# Antibody design against a Lokiarchaeota VOC domain-containing protein

The surface covered by this antibody Fv spanned strands, loops and a helix of a VOC domain-containing protein from a Candidatus Lokiarchaeota archaeon. It mixed acidic, basic and hydrophobic side chains.

Target sequence: MSKKPLEIDLSDLKVAQLGIVVKNAEEQAKIMESIYGMPKFAIMIDKGTVTYRGKESNITLKIAMSRFNNMQIELIELVEGECIYKEFLDSGKEGLQHLSYFVEDLDTYIEAFKKAGFEVIHYGQIGKQRFAYFDTKETFGILLEFQETVKRRKKK

Starting design: VH: QVQLVQSGAEVKKPGASVKVSCKASGYTFRIGPINWVRQAPGQGLEWMGWINNLIDVINYAQKVQGRVTMTADTSTSTAYMDLRSLRSDDTAVYYCARRDPYEDFSSPAIMAVWGQGTTVTVSS VL: DIVMTQTPLSLSVTPGQPASISCKSSQSLLHSSGNTFLYWYLQKPGQPPQLLIYEVSNRFSGVPDRFSGSGSGTDFTLKISRVEAEDVGIYYCMQRLGNIRTFGQGTKVEIK

A model of the two together, with the target as the first chain:
Amino acid sequence: MSKKPLEIDLSDLKVAQLGIVVKNAEEQAKIMESIYGMPKFAIMIDKGTVTYRGKESNITLKIAMSRFNNMQIELIELVEGECIYKEFLDSGKEGLQHLSYFVEDLDTYIEAFKKAGFEVIHYGQIGKQRFAYFDTKETFGILLEFQETVKRRKKK
Amino acid sequence: QVQLVQSGAEVKKPGASVKVSCKASGYTFRIGPINWVRQAPGQGLEWMGWINNLIDVINYAQKVQGRVTMTADTSTSTAYMDLRSLRSDDTAVYYCARRDPYEDFSSPAIMAVWGQGTTVTVSS
Amino acid sequence: DIVMTQTPLSLSVTPGQPASISCKSSQSLLHSSGNTFLYWYLQKPGQPPQLLIYEVSNRFSGVPDRFSGSGSGTDFTLKISRVEAEDVGIYYCMQRLGNIRTFGQGTKVEIK
Repeated sequence: MSKKPLEIDLSDLKVAQLGIVVKNAEEQAKIMESIYGMPKFAIMIDKGTVTYRGKESNITLKIAMSRFNNMQIELIELVEGECIYKEFLDSGKEGLQHLSYFVEDLDTYIEAFKKAGFEVIHYGQIGKQRFAYFDTKETFGILLEFQETVKRRKKK
Repeated sequence: QVQLVQSGAEVKKPGASVKVSCKASGYTFRIGPINWVRQAPGQGLEWMGWINNLIDVINYAQKVQGRVTMTADTSTSTAYMDLRSLRSDDTAVYYCARRDPYEDFSSPAIMAVWGQGTTVTVSS
Repeated sequence: DIVMTQTPLSLSVTPGQPASISCKSSQSLLHSSGNTFLYWYLQKPGQPPQLLIYEVSNRFSGVPDRFSGSGSGTDFTLKISRVEAEDVGIYYCMQRLGNIRTFGQGTKVEIK
């Protein structure tokens, strides 16, 4: 199905994160620290429920995070679960898997991409970061992810 | 106050259809995932399915697949459950339910906020 | 579908005494991610259900300490350390392994 023009302006957004999917996040982090002098990566285990291609899936990721050139560098190792990162690894690839943008209102972007004919192929929240991946590889050359930092309302 | 407010009681004949509404209020108006659960008189709870209209995802319980349609209208923050070809054993209270909007989306605390229920009676 | 079996189906308790409800699933609720997708709900008379416990043992916000959940695999237990008048109702276990949810038959708890 053909895509239509987006009815939302992306020109003011900056790429906030390079998402890199690898088989061993800690090993890759050490390589990048050593060769490129990147700040020491923070390592974490993230667990969550995502909606992946129309179905709920429980995933576990090992994430290595650093900053370089005013962007987040996110190394993603899949520990367990059906998800968009598994697709990438199963195709025999390691490397740059997505570009990510931070936005204030994720739902507005989801609606705009849907109206243009895109599918939300991976969606959820881990911690305070709510995210959506769109099926943009064919039109953009790489997956695009949009993220929102969720602000909780205090309950008295 | 976080609320899910459902439409009023319905009396239907076998073979008819019923459409129950569930309106969200008291929080951000983007309707999130809505579960539908029914309870026949003197019986336990039966999950019917869920809809996340934002991302175009719907999952129906196998027992009701083919007879139920779940939809949502984001502009009115209202979800709908349409049950067709009604039988006497569809007599039940129908509930909508979702996660607490004060929790983040990663929270595993599903079906934390419930509507008041809609009684549907199917009789000859 | 995963069948959830509760015992007992009815329980009459003297105020201040403990209560224990068993829930057994027809297959393990342990997901390969390490999560166990077992939940407990209470339906008070004339009210919709309310969430008590999520993922076996985690109390939902506002649920008193006297409620505790335990178990693993296929065998789960909800305990009320000291039953109060407000605890009267029907208790349901529920599973959400995969994309389907199923409830147990319910356990009615009454005060003597």

All structures and binding outcomes here were computer predictions, not measurements. Binder residues are labelled VH or VL and numbered sequentially along each chain. Each step altered the baseline, the best design up to that point.

## Step 1: L to I at VH position 54

VH L54 lay against target D107, I110, E111 and Y123, its backbone hydrogen-bonded to K114. With isoleucine there, the binder was expected to bind less tightly, and the change was dropped. No reliable pose emerged, but branching nearer the backbone may have fitted poorly against the helix.

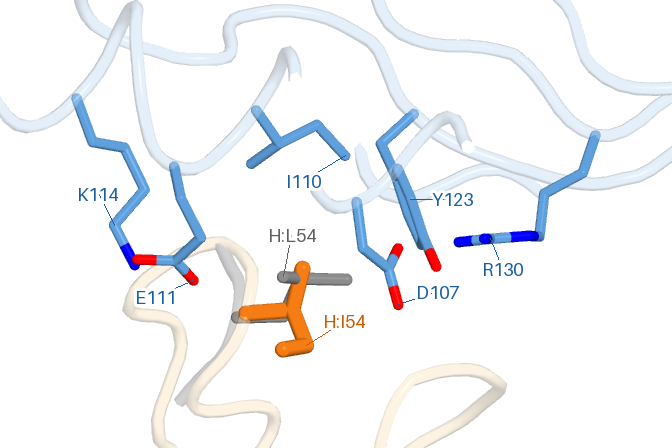
VH L to I at position 54 near target D107, I110, E111 and Y123, with the old side chain gray, the new one orange and target residues blue. The close-ups each come from a single predicted structure, whose polar contacts are dashed; the text goes by what most predictions agree on, which may be fewer bonds.

## Step 2: R to W at VH position 30

VH R30 formed a salt bridge with target D107. Should the binder carry tryptophan instead, the prediction ran, its affinity would fall sharply. The complex was uncertain, though a bulky neutral ring plausibly suited this acidic site poorly. Arginine stayed.

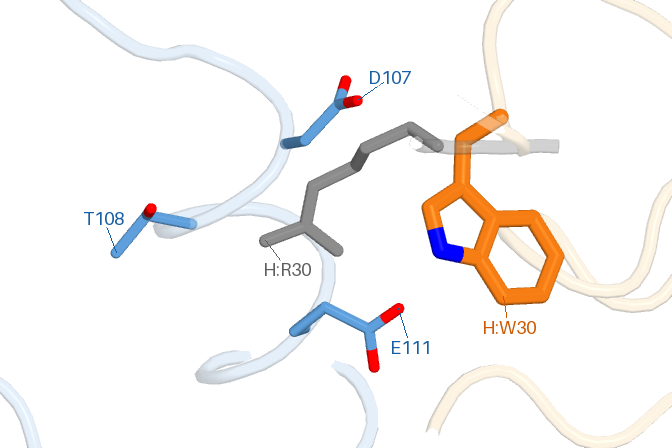
VH R to W at position 30, near target D107, T108 and E111.

## Step 3: S to V at VL position 33

VL S33 only grazed target K47, N58, T60 and E80. The computed call on valine was better, and this design became the baseline. VL V33 nestled against target N58, I59 and E80, with a backbone hydrogen bond to K47. Nearby, VL H31 gained a hydrogen bond to target N58, and VL R96 settled against target T49. Valine probably filled space that serine had left open.

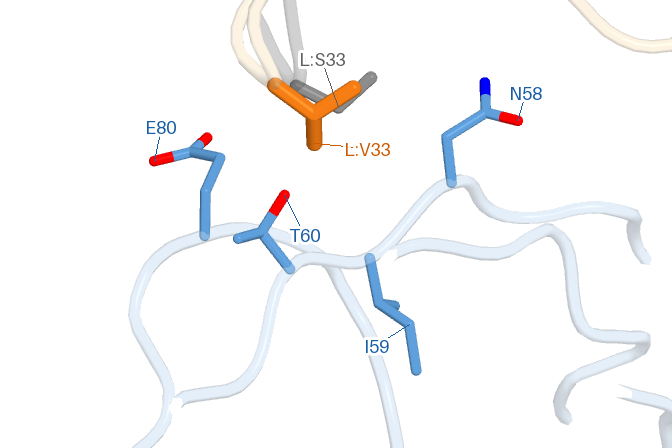
VL S to V at position 33, near target N58, I59, T60 and E80.

## Step 4: R to D at VH position 30, D to Q at VH position 56

In the new baseline, VH R30 bridged to target D107 and E148, close to the like-charged R130, while VH D56 paired with target K114. With aspartate and glutamine in their places, the binder was expected to bind far less tightly, so neither was kept. No dependable pose resulted, and either the reversed charge or the removed one could have been responsible.

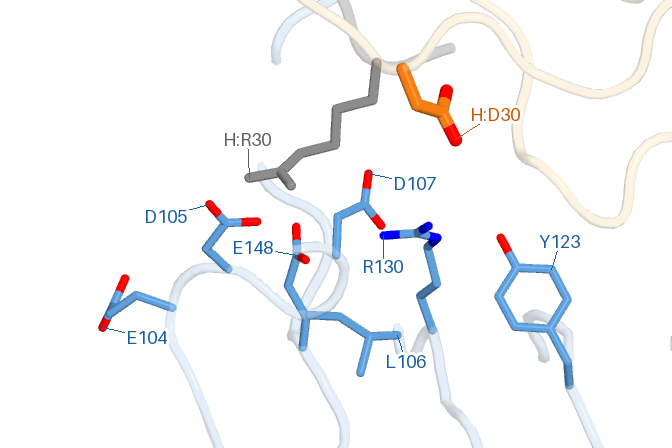
VH R to D at position 30, near target D105, D107, R130 and E148.

## Step 5: R to Q at VL position 96

VL R96 hydrogen-bonded to target T49 and N58. Should glutamine replace it, predicted affinity would drop steeply. The variant could not be placed reliably, but the shorter, neutral side chain may have failed to span these partners. The baseline stood.

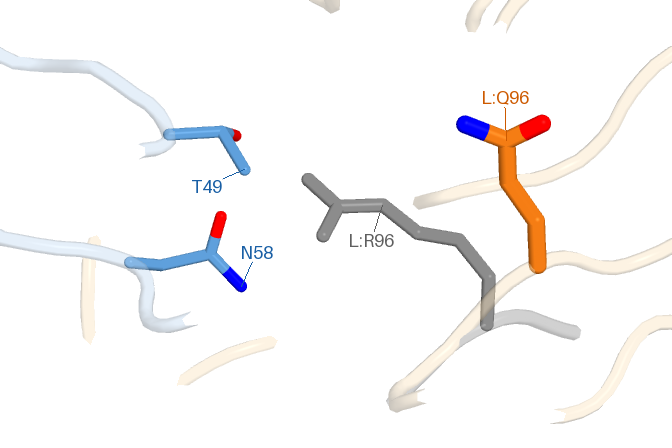
VL R to Q at position 96, near target T49 and N58.

## Step 6: H to R at VL position 31

VL H31 rested on target N58 and hydrogen-bonded to it. For arginine, the prediction came out worse, and histidine stayed. VL R31 still touched target N58, but neither it nor VL R96 hydrogen-bonded there. The compact ring seemed to support this polar network better than a long, flexible chain.

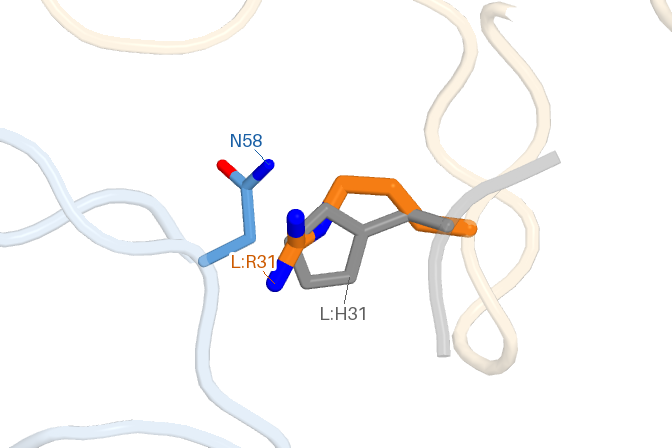
VL H to R at position 31, beside target N58.

## Step 7: T to V at VH position 28, D to Y at VH position 56

VH T28 brushed target R153, and VH D56 formed a salt bridge with target K114. With valine and tyrosine, much weaker binding was expected, and both were discarded. Losing the salt bridge was a plausible cause, but the pose was uncertain and neither change was tested alone.

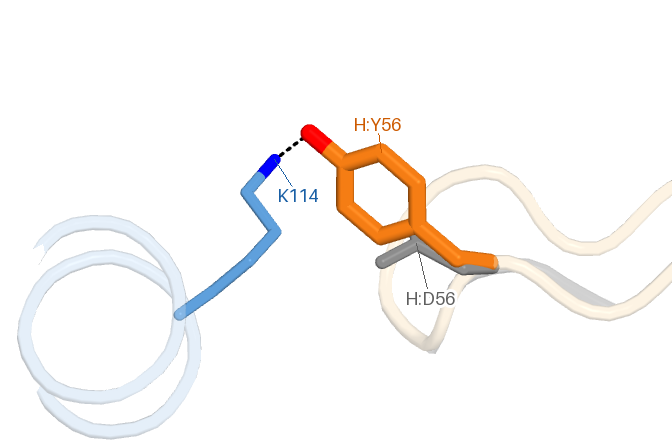
VH D to Y at position 56, beside target K114.

## Step 8: Y to F at VH position 102, R to Q at VL position 96

VH Y102 leaned on target K151 and R153, while VL R96 bonded to target T49 and N58. Should the binder carry both replacements, its modelled affinity would fall greatly. No trustworthy pose emerged, and the baseline held. Glutamine alone had already been very costly, so the effect of removing the tyrosine hydroxyl remained unknown.

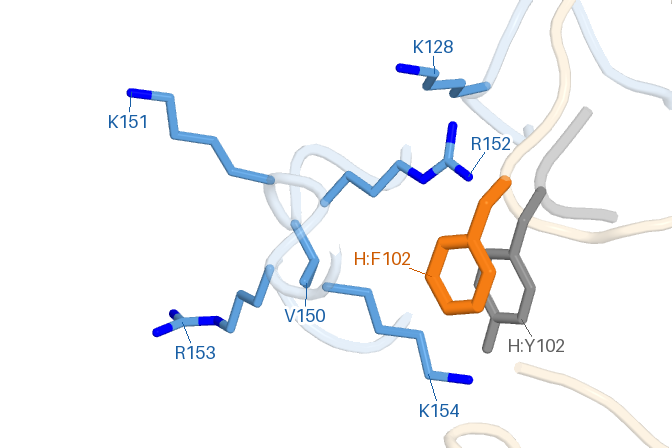
VH Y to F at position 102, near target V150, K151, R152 and R153.

## Step 9: R to L at VH position 30

VH R30 paired with target D107 and E148. The computed verdict on leucine was far worse, so arginine remained. The binding geometry was unresolved, but this result and tryptophan's together pointed to lost positive charge more than to bulk.

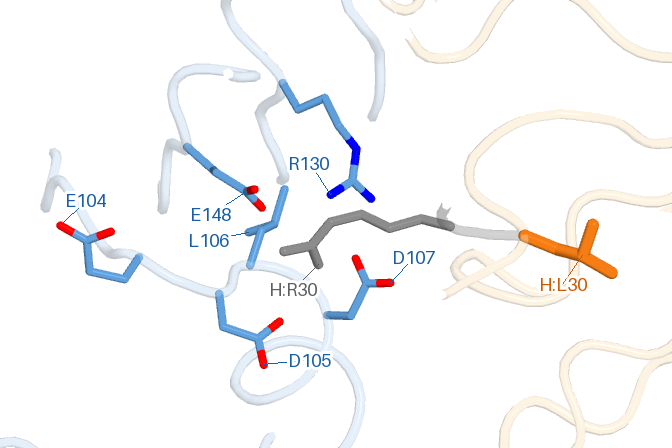
VH R to L at position 30, laid onto the earlier design's pose near target D105, D107 and E148.

## Step 10: Y to M at VH position 102, D to S at VH position 104

VH Y102 contacted target K151 and R153, and VH D104 made a salt bridge with target K128. With methionine and serine, the binder was expected to hold far less tightly, and neither was retained. Loss of the ring, the charge or both may have mattered, though no reliable structure showed which.

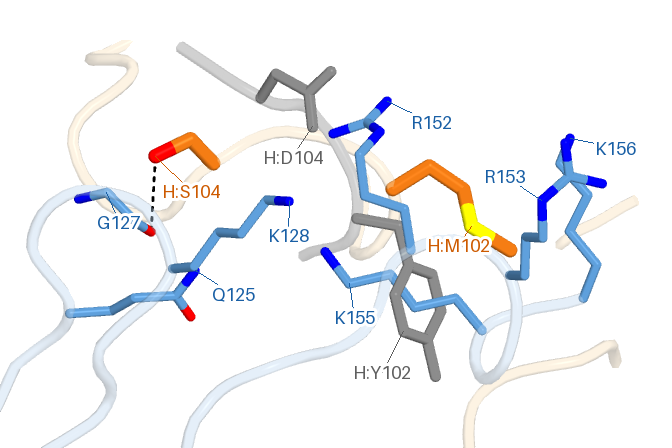
VH Y to M at position 102 and D to S at position 104, near target K128, R152 and R153.

## Step 11: F to H at VL position 37

VL F37 sat against target N58. Should histidine take its place, predicted affinity would fall markedly. VL H37 added a hydrogen bond to target N58, but the pose shifted, and VL R96 left target T49 and N58 for a salt bridge with E56. The polar ring may have disrupted the existing network. Phenylalanine stayed.

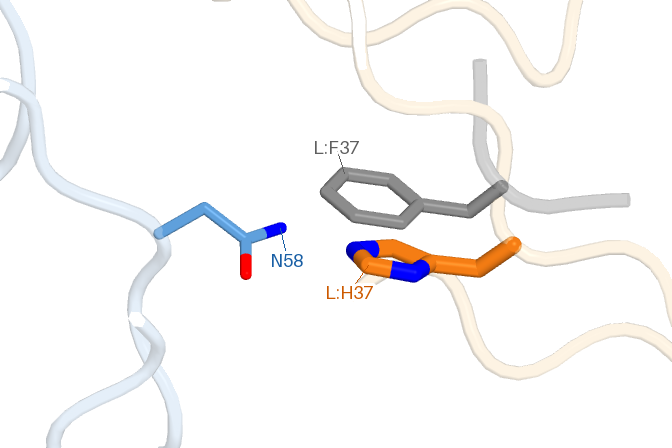
VL F to H at position 37, beside target N58.

## Step 12: R to K at VH position 30, P to F at VH position 108

VH R30 bridged to target D107 and E148, whereas VH P108 had no lasting target contact. The computed call on lysine plus phenylalanine was far better, and both entered the baseline.

VH K30 paired with target D105 and E148, and VH F108 lay across target K47, G48 and N58. VH R99 gained a hydrogen bond to the backbone of target Q125, while VH S107 touched target I126 and bonded backbone to backbone with T49. The new ring may have seated its loop against the strands, although this step alone could not apportion the credit.

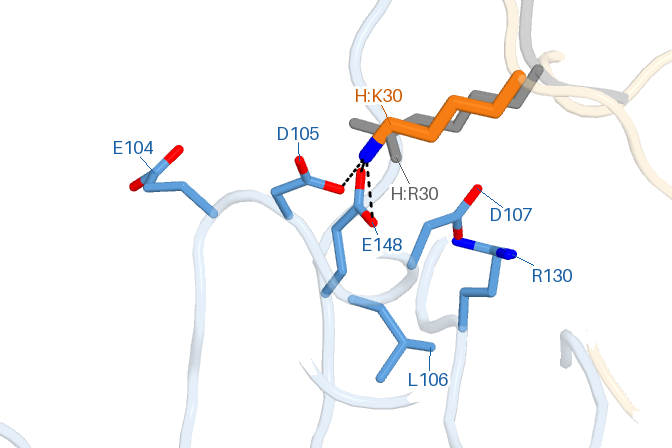
VH R to K at position 30, near target D105, D107, R130 and E148.

## Step 13: Y to R at VH position 102

VH Y102 now lay along target V150, K151 and R152. With arginine, far looser binding was expected, and tyrosine was kept. VH R102 found no stable partner, and the bonds from VH K30 to target D105 and from VH R99 to the target Q125 backbone disappeared. The basic target loop probably repelled the added positive charge.

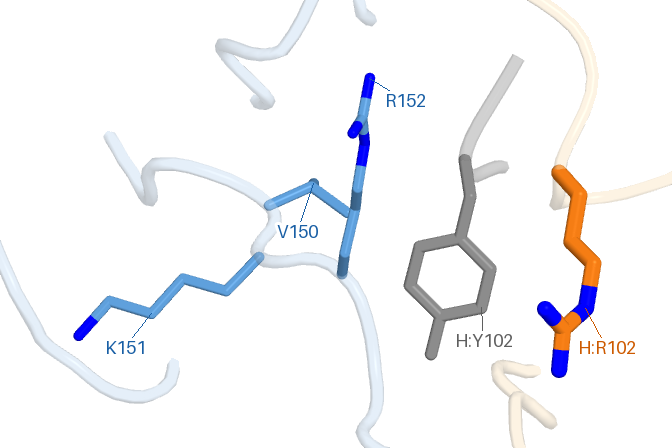
VH Y to R at position 102, near target V150, K151 and R152.

## Step 14: K to R at VH position 30

VH K30 formed salt bridges with target D105 and E148. Should arginine return, predicted affinity would hold roughly steady, so lysine stayed. VH R30 only skimmed target D107, suggesting that positive charge near this patch mattered more than particular salt bridges. The result also identified VH F108 as the main source of the gain in step 12.

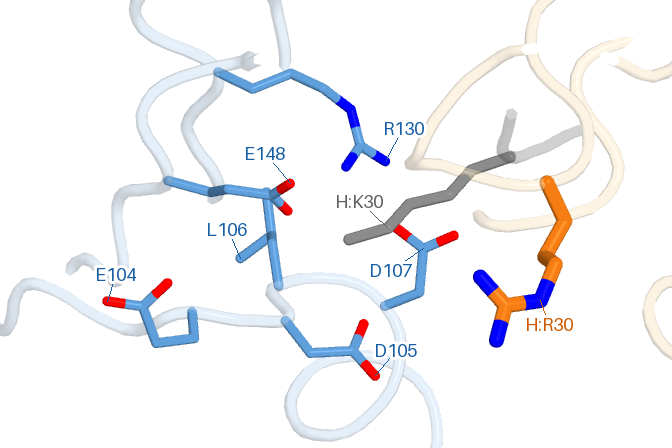
VH K to R at position 30, near target D105, D107 and E148.

## Step 15: H to N at VL position 31, V to L at VL position 33

VL H31 bonded to target N58, and VL V33 contacted target K47, N58, I59 and E80. For asparagine plus leucine, the prediction was far worse, and the baseline stood. VL N31 lost steady contact, VL L33 retained only target E80, and VH S107 lost its bond to target T49. Asparagine may have been too short or leucine too large, but their effects were not separated.

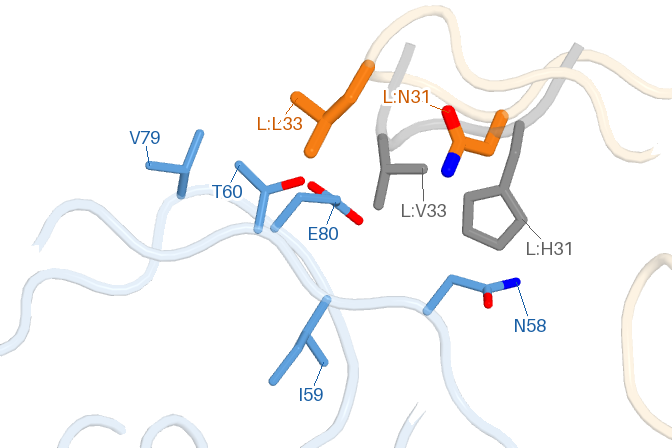
VL V to L at position 33 and H to N at position 31, near target N58, I59 and E80.

## Step 16: Y to F at VH position 27, F to K at VH position 108

VH Y27 touched target R153, and VH F108 covered target K47, G48 and N58. With these changes, the binder was expected to bind much less tightly, and neither was adopted. Neither new residue held on to the target, and VH P101 lost its backbone bond to target Q125. Trading a ring for a positive charge beside target K47 was a likely cost, though the lost hydroxyl could also have contributed.

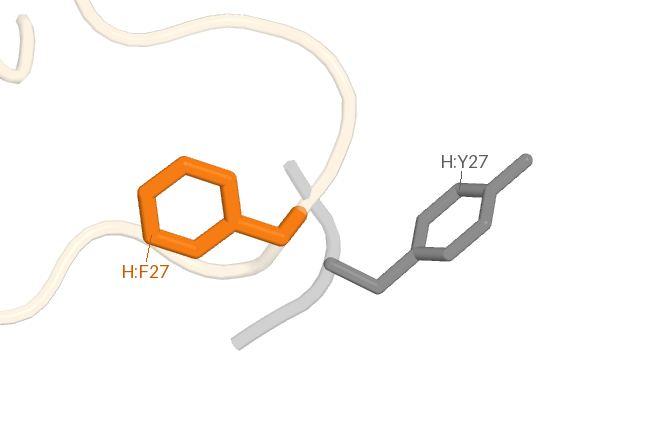
VH Y to F at position 27, with the old binder laid onto the new pose and no target residue close enough to be drawn.

## The final design and what the predictions favored

The best design came from step 12 and was predicted to bind far better than the start. It carried S to V at VL position 33, R to K at VH position 30 and P to F at VH position 108.

Final design: VH: QVQLVQSGAEVKKPGASVKVSCKASGYTFKIGPINWVRQAPGQGLEWMGWINNLIDVINYAQKVQGRVTMTADTSTSTAYMDLRSLRSDDTAVYYCARRDPYEDFSSFAIMAVWGQGTTVTVSS VL: DIVMTQTPLSLSVTPGQPASISCKSSQSLLHSVGNTFLYWYLQKPGQPPQLLIYEVSNRFSGVPDRFSGSGSGTDFTLKISRVEAEDVGIYYCMQRLGNIRTFGQGTKVEIK

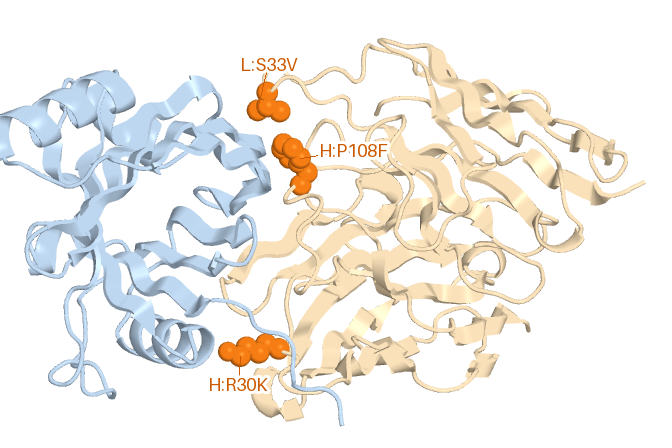
The final complex, with the target pale blue, the binder pale orange and side chains that differ from the start as orange spheres.

Along the target strands around T49 and N58, the predictions favored an aromatic ring at VH 108 and a small hydrophobic side chain at VL 33. Beside these, VL H31 and R96 supplied hydrogen bonds, and VL F37 a nonpolar face. Near the target's helix and acidic patch, they favored leucine at VH 54 and lysine or arginine at VH 30. Tyrosine at VH 102 suited the basic loop. Aspartates at VH 56 and 104 also appeared worth keeping opposite target K114 and K128, though they were only changed in pairs with other residues.

The predictions argued against removing the positive charge at VH 30, placing one at VH 102 or probably VH 108, and disturbing the network around target N58, even for a new hydrogen bond.